Interviewer: The target is a bacterial protein, the putative PIN-family toxin component of a toxin-antitoxin system.

Target sequence: MAKERVILDVNVWISGLLWTGTPNRLIQAAEDGDLTLVTTPAIVEEIRGAFARPKFAARITALNTSMGELMESLLSIVEVIQDPRIEAVISQDPDDDKILACAVAAGAGSIVSGDHHLLALKRYSGIPIVTPKQFWDAWAKRPE

Starting nanobody, numbered sequentially: EVQLVESGGGLVQAGGSLRLSCVASGITFGLKAMAWYRQPPGNERDWVATIAGSKKYYADSVKGRFTVSRDNAKNTLYLQMNSLEPEDTATYYCWDIVRNIWGQGTLVTVSS

Here is the predicted structure of the unmutated complex.
């Protein structure tokens, strides 16, 4: 059975790598090989930039880890595909456009986000946009 | 202070090969996530390859022709470029993703 391909927005990645909770459970499922997380170089650059923000420094220290180890972990879990060309503005936010474009290029079954702008679309190109909790609740009910 | 220095660029005929090196100086706890980018003349910087742990990722245009690798004992990142095409002409940069440090670049020119 083909594994579902899933796109996480930047903040879901941050939450999942730094805290326990539903975003973390999604990342664990990918580590276990039960689903495929897909990303692009541009999204990876954005995640790196987010981890560099001072507000996460104390949490990273508390986990006895480093930004280097977090980025190594992320990159060892994901599938990286070429940044798709974005010919026209898809949304009001260029960062959301990268997520949407990645989802289409990846053949994703879901986009997982906590961002109200993405969630308001509900779907993009037939791909549902859901919260981490919505994804996990449906995932937990799936046939094994 | 960490610095990245690329080398190995030059002029090569189409179909030829080059190996680029990126030597990190100033620290010694091993290379982490690293990438190669290239900037063709008059164009924006393009992603070429990423290496993290045992994983290697490639842009579609270089898959099967380029191989990224690293030697942590030498703090050196490599890019083996085979079957070079004129479209590969660019300045090649290494990027230490974690430290957000770029090298100065090495020019590769592929003649037809």
């Amino acid at each position: 059975m083909a594994k579902e391909r899933v796109i996480l927005d930047v903040n879901v990645w941050i939450s999942g790598l730094l805290w326990t909770g539903t975003p973390n459970r999604l990342i664990q499922a990918a580590e276990d090989g039960d689903l495929t997380l897909v990303t692009t170089p541009a999204i990876v650059e954005e995640i790196r930039g987010a981890f560099a923000r001072p507000k996460f420094a104390a949490r990273i220290t508390a986990l006895n880890t480093s930004m280097g180890e977090l980025m190594e972990s992320l990159l060892s879990i994901v599938e990286v595909i070429q940044d798709p060309r974005i010919e026209a503005v898809i949304s009001q936010d260029p960062d959301d456009d990268k997520i949407l474009a990645c989802a289409v290029a990846a053949g994703a079954g879901s986009i997982v986000s906590g961002d109200h702008h993405l969630l308001a679309l509900k779907r993009y190109s037939g791909i549902p946009i859901v919260t981490p909790k919505q994804f996990w609740d449906a995932w937990a009910k799936r046939p094994e | 202070e960490v610095q990245l220095v690329e080398s190995g660029g030059g002029l090569v005929q189409a179909g030829g090969s080059l190996r680029l090196s990126c030597v990190a100086s100033g620290i010694t706890f091993g290379l982490k996530a690293m990438a190669w980018y290239r900037q063709p003349p008059g164009n924006e910087r393009d992603w070429v390859a990423t290496i993290a742990g045992s994983k290697k990722y490639y842009a579609d245009s270089v898959k099967g022709r380029f191989t990224v690798s690293r030697d942590n004992a030498k703090n050196t990142l490599y890019l083996q470029m085979n079957s070079l095409e004129p479209e590969d002409t660019a300045t090649y940069y290494c990027w230490d993703i974690v430290r957000n440090i770029w090298g100065q670049g090495t020019l590769v020119t592929v003649s037809s």

Designer: All structures and outcomes here are model predictions, untested by experiment.

Interviewer: In the nanobody's CDR2, Tyr57 hydrogen-bonds to the backbone of target Leu75 and Val78 and rests on Val80. What does Tyr57→Arg do?

Designer: It ranks far lower than the starting design, our reference, and has no reliable docking. A flexible, charged chain probably suits this patch of backbone and valine poorly.

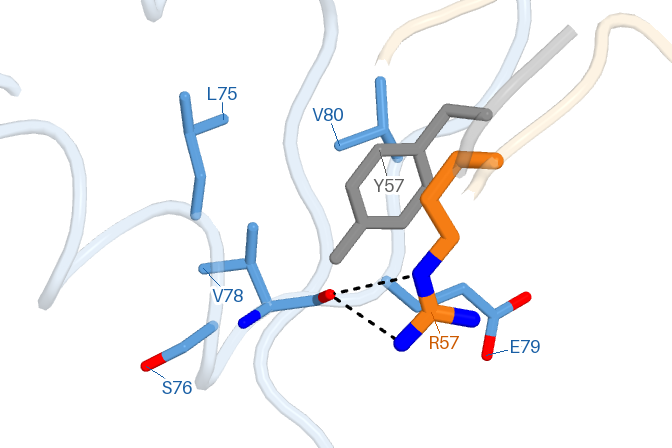
Tyr57→Arg near target Leu75, Val78 and Val80, with the old side chain gray, the new one orange and target residues blue. These views use one predicted model apiece and draw its polar contacts as dashes; only those that persist from model to model count as bonds in the text.

Interviewer: Ile97, in CDR3, lies against target Arg48. What about Ile97→Gln?

Designer: That variant also ranks far lower, with no dependable pose. The site may need a nonpolar side chain.

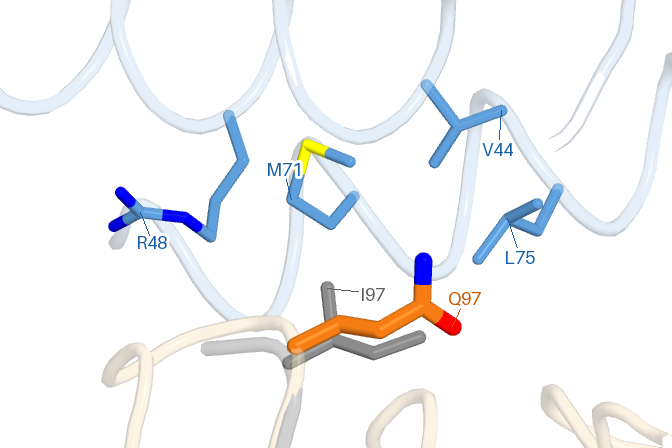
Ile97→Gln, overlaid on the reference pose, near target Val44, Arg48 and Leu75.

Interviewer: And Val98→Ile + Asn100→Ala in CDR3? Val98 touches target Met67 and Gly68, while Asn100 touches Arg48.

Designer: The pair ranks higher and becomes the reference. Ile98 meets target Gly68 and Met71, and Ala100 keeps Arg48. Nanobody Arg70, Trp95 and Ile97 lose their hold on target Glu72, Glu45 and Arg48, respectively. Hydrophobic contact with Met71 may outweigh that, but neither swap is isolated.

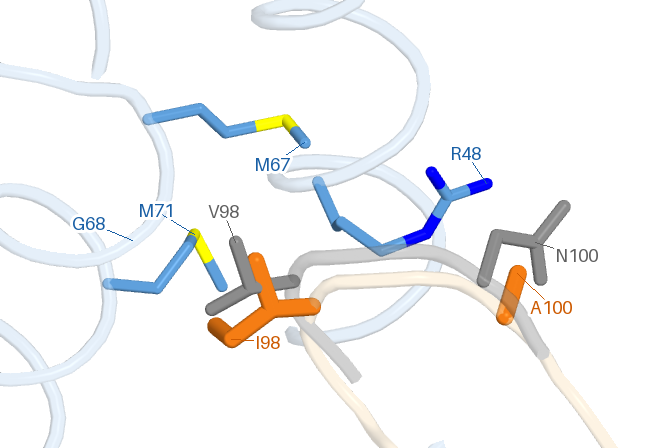
Val98→Ile + Asn100→Ala beside target Arg48, Met67, Gly68 and Met71.

Interviewer: Leu31, in CDR1, has no lasting target contact. How does Leu31→Arg fare?

Designer: It ranks far lower, and its placement is uncertain. The contacts don't explain why.

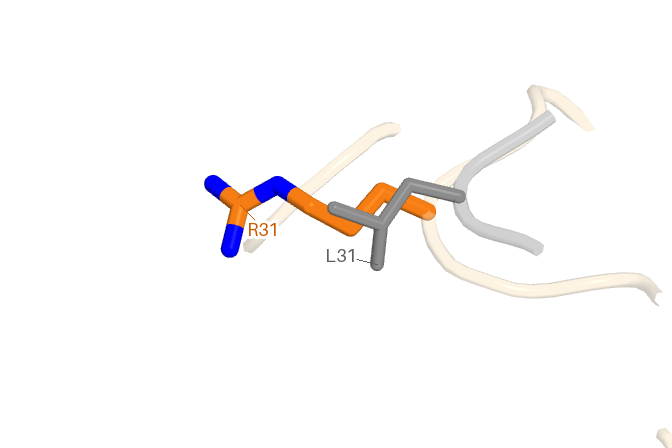
Leu31→Arg, with no target residue close enough to draw.

Interviewer: What about Lys55→His + Tyr57→Met in CDR2? Lys55 touches target Ser76, and Tyr57 has its backbone bonds while covering Val78 through Val80.

Designer: Together they rank far lower. His55 adds a bond to target Ser76's backbone, but Met57 retains only Val80, and nanobody Ala33 loses its backbone bond to target Glu72. Methionine's inability to replace tyrosine's hydrogen bonds plausibly contributes.

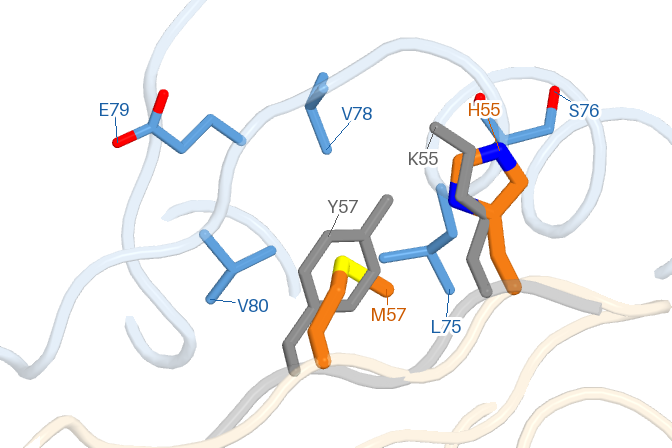
Lys55→His + Tyr57→Met along target Leu75 through Val80.

Interviewer: Take Tyr57→Pro + Ile97→Thr. Tyr57 holds that same stretch, while Ile97 now just grazes target Val44, Glu45, Arg48 and Leu75.

Designer: This ranks far lower, without a trustworthy pose. Proline cannot donate a hydrogen bond and threonine offers less nonpolar surface, so either could be responsible.

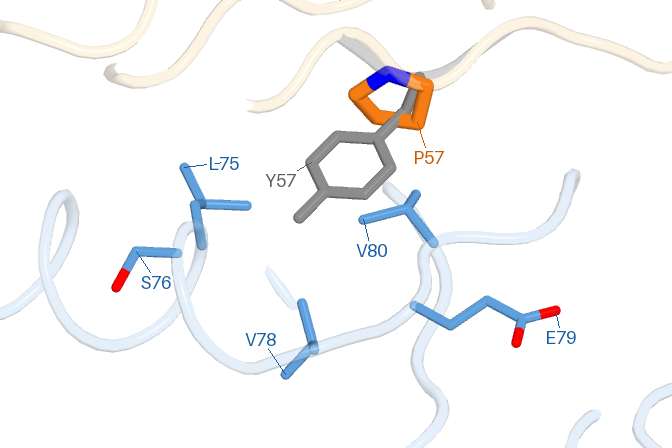
Tyr57→Pro, overlaid on the reference pose, near target Leu75, Val78 and Val80.

Interviewer: Ala52, in CDR2, sits against target Leu75. What happens with Ala52→Asn?

Designer: The variant ranks lower. Asn52 keeps Leu75 and bonds to target Glu72's backbone, but neighboring Gly53 loses its own bond to Glu72. A larger, polar group may crowd this spot.

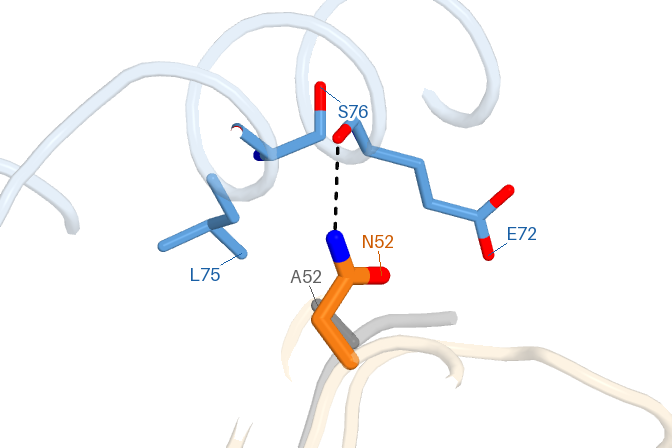
Ala52→Asn beside target Glu72, Leu75 and Ser76.

Interviewer: Gly53 makes that bond to target Glu72 through its backbone. And Gly53→Arg?

Designer: It ranks higher, giving a new reference. Arg53 forms salt bridges with target Glu69 and Glu72, lies along Glu72 and hydrogen-bonds to Ser73. Nanobody Lys32 also gains a bridge to Glu69. Positive charge seems to complement this acidic helix face.

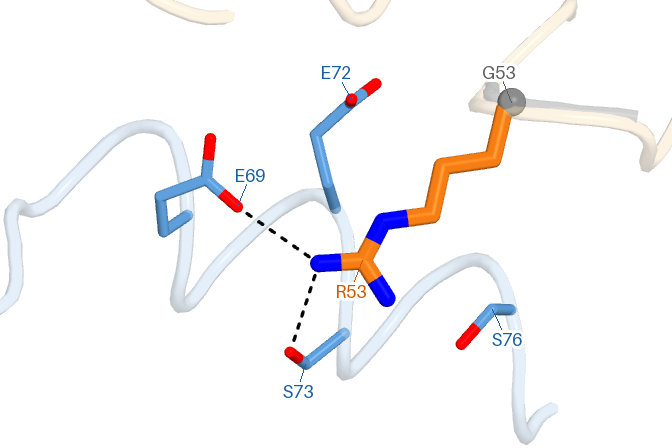
Gly53→Arg with target Glu69, Glu72 and Ser73.

Interviewer: Besides that bridge, Lys32 in CDR1 touches target Gly68 and Glu72. What does Lys32→His change?

Designer: The ranking is about level, so the reference stays. His32 only brushes target Glu72, and Arg53 loses its Glu72 bridge and Ser73 bond. Lys55 gains bonds to the backbone of target Ser76 and Val78, perhaps compensating.

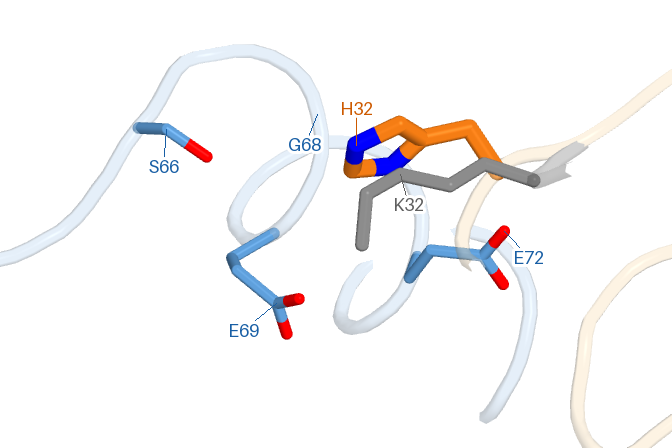
Lys32→His near target Gly68, Glu69 and Glu72.

Interviewer: How about Ala59→Thr + Ile98→Leu? Ala59, in CDR2, skims target Gln82, and Ile98 contacts Gly68 and Met71.

Designer: These rank far lower. Thr59 hydrogen-bonds to target Gln82, but Leu98 keeps only Gly68. Leucine's different branching may cost the Met71 contact, though the threonine could also be at fault.

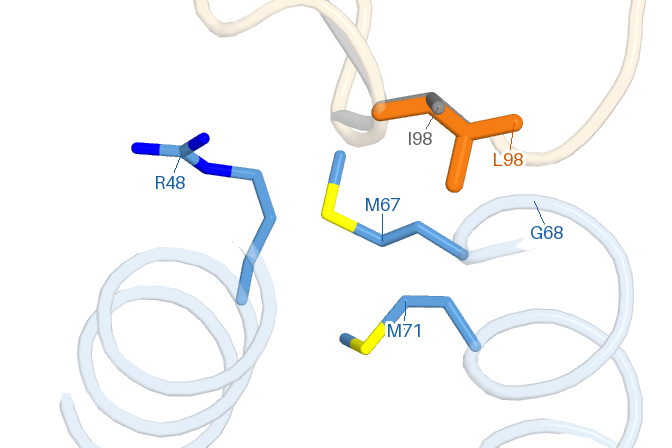
Ile98→Leu near target Gly68 and Met71.

Interviewer: In CDR3, Trp95 hardly reaches target Glu45, and Ala100 touches Arg48. What comes of Trp95→Tyr + Ala100→Trp?

Designer: A variant that ranks far lower. Yet Tyr95 touches and hydrogen-bonds to target Glu45, Trp100 keeps Arg48, and Ile97's backbone gains a bond to Arg48. Those contacts leave the drop unexplained.

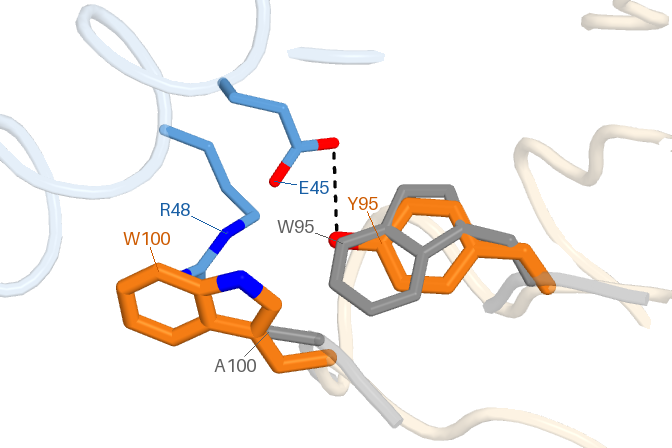
Trp95→Tyr + Ala100→Trp beside target Glu45 and Arg48.

Interviewer: Consider Phe29→Gly + Tyr57→Asn + Ala100→Leu. Phe29, in CDR1, has no stable target contact, Tyr57 bonds to target Leu75 and Val78, and Ala100 touches Arg48.

Designer: The combination ranks far lower. Gly29 stays clear of the target, Asn57 touches target Glu79 and Val80 and bonds to Val80's backbone, and Leu100 keeps Arg48. Nanobody Arg70 replaces Arg53 in bridging to target Glu72. Losing phenylalanine might destabilize CDR1, but the swaps can't be separated.

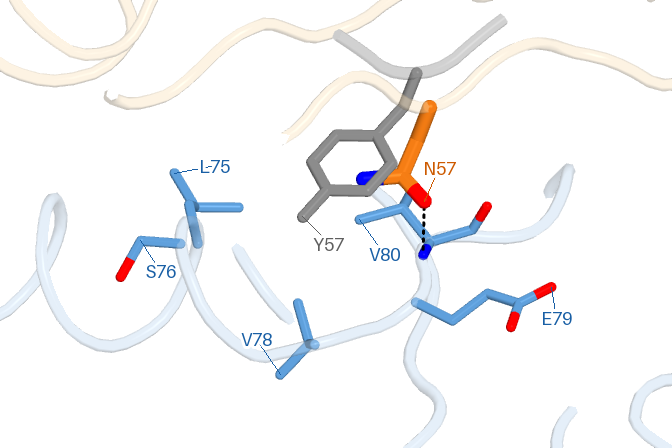
Tyr57→Asn near target Val78, Glu79 and Val80.

Interviewer: Arg53 engages target Glu69, Glu72 and Ser73. What about Arg53→Tyr?

Designer: Tyrosine ranks far lower. Its ring leans on target Glu72 and Ser76, but the salt bridges and Ser73 bond vanish, as does Lys32's bridge to Glu69. That suggests charge matters here more than bulk.

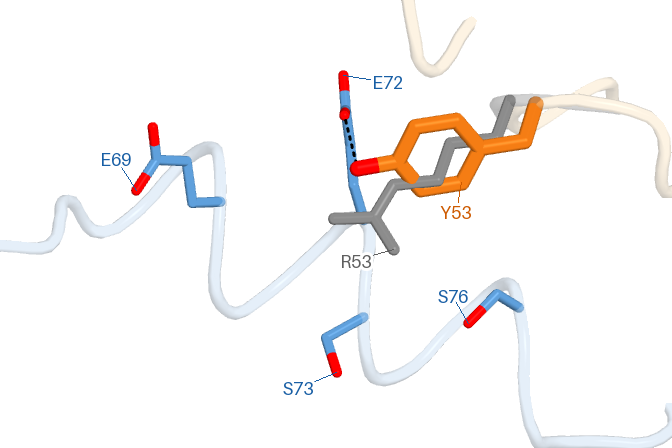
Arg53→Tyr with target Glu69, Glu72, Ser73 and Ser76.

Interviewer: And Ser54→Glu + Lys56→Arg + Tyr57→Asn in CDR2? Ser54 and Lys56 lack steady target contacts, while Tyr57 bonds to target Leu75 and Val78 and touches Val80.

Designer: This set ranks higher and takes over as the reference. Glu54 and Arg56 make no steady contact either. Asn57 bonds to the backbone of target Val78 and Val80 and touches Glu79 and Val80. Framework Trp47 gains target Ile81, and Arg53 gains Ser76. An amide, both donor and acceptor, probably suits this strand edge. Still, Asn57 also appears in a far lower-ranking variant, so its partners matter and it can't take sole credit.

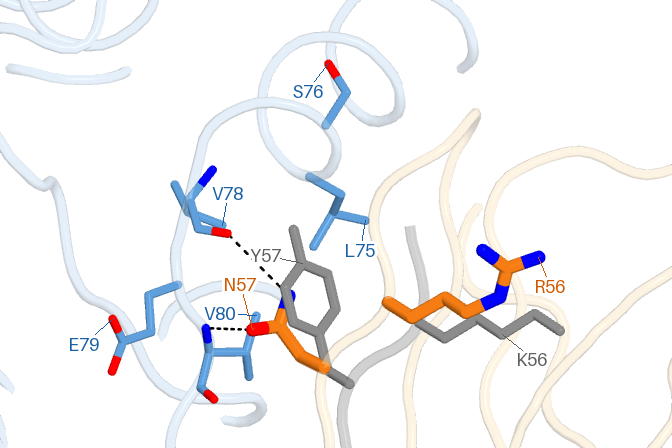
Lys56→Arg + Tyr57→Asn near target Val78, Glu79 and Val80.

Interviewer: What of Arg53→Asn + Lys55→Ile? Arg53 now bridges to target Glu69, bonds to Ser73 and touches Glu72 and Ser76, which Lys55 also contacts.

Designer: They rank far lower. Ile55 keeps target Ser76, but Asn53 scarcely meets it or Glu72. Nanobody Lys32, Ala33 and Asn57 lose their links to target Glu69, Glu72 and Val78, respectively. Removing positive charge near the acidic helix is a likely contributor.

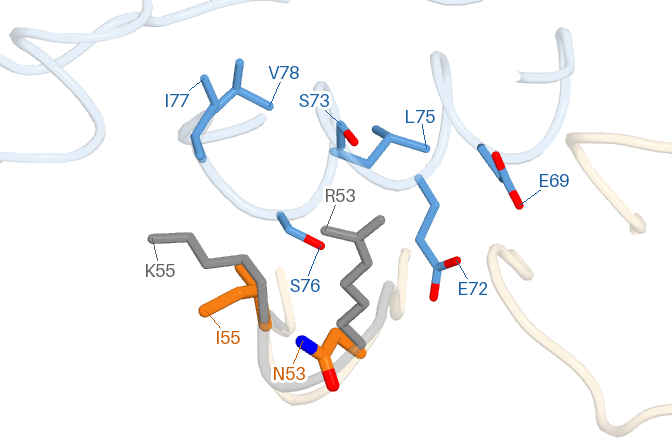
Arg53→Asn + Lys55→Ile near target Glu69, Glu72, Ser73 and Ser76.

Interviewer: How does Lys32→His + Ala52→Arg do? Lys32 bridges to target Glu69 and touches Glu72, and Ala52 sits against Leu75.

Designer: It ranks far lower, and no convincing pose emerges. His32 alone makes little difference on an earlier reference, so I suspect arginine is too large for position 52.

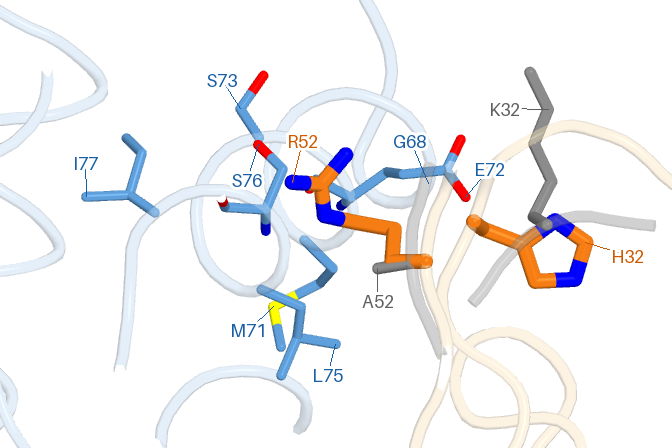
Lys32→His + Ala52→Arg, overlaid on the reference pose, near target Glu72 and Leu75.

Interviewer: Which design comes out best overall?

Designer: The one carrying Gly53→Arg + Ser54→Glu + Lys56→Arg + Tyr57→Asn + Val98→Ile + Asn100→Ala. It ranks far higher than the start, with a confidently predicted interface.

Its sequence: EVQLVESGGGLVQAGGSLRLSCVASGITFGLKAMAWYRQPPGNERDWVATIAREKRNYADSVKGRFTVSRDNAKNTLYLQMNSLEPEDTATYYCWDIIRAIWGQGTLVTVSS

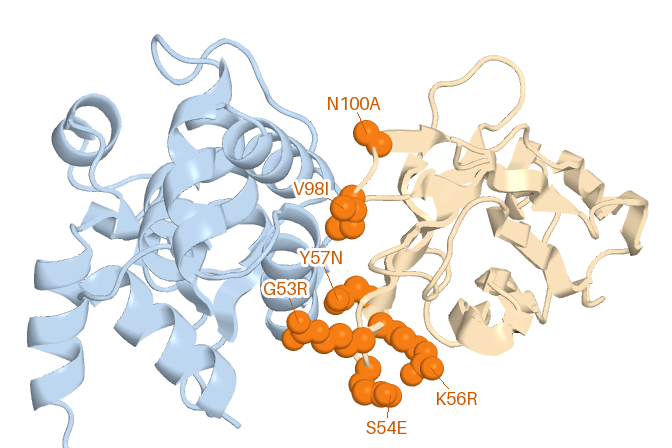
The final complex, target pale blue and nanobody pale orange, with changed side chains as orange spheres.

Interviewer: What does this target want from a binder?

Designer: The predictions favor positive charge facing target Glu69 and Glu72, chiefly Arg53, with the more replaceable Lys32 alongside and Ala33's backbone bonded to Glu72. They favor small Ala52 and nonpolar Ile97 against target Leu75, Ile98 against Gly68 and Met71, and Lys55 beside Ser76. Position 57 seems to need a neutral side chain that bonds to the target backbone around Val78, either tyrosine or, with suitable partners, asparagine. Framework Trp47 covers target Pro41 and Val80 through Gln82.

They argue against enlarging position 52, removing the charge at 53, making 97 polar, or placing arginine at 31 or 57. New hydrogen bonds alone don't ensure a higher rank, particularly when existing contacts give way.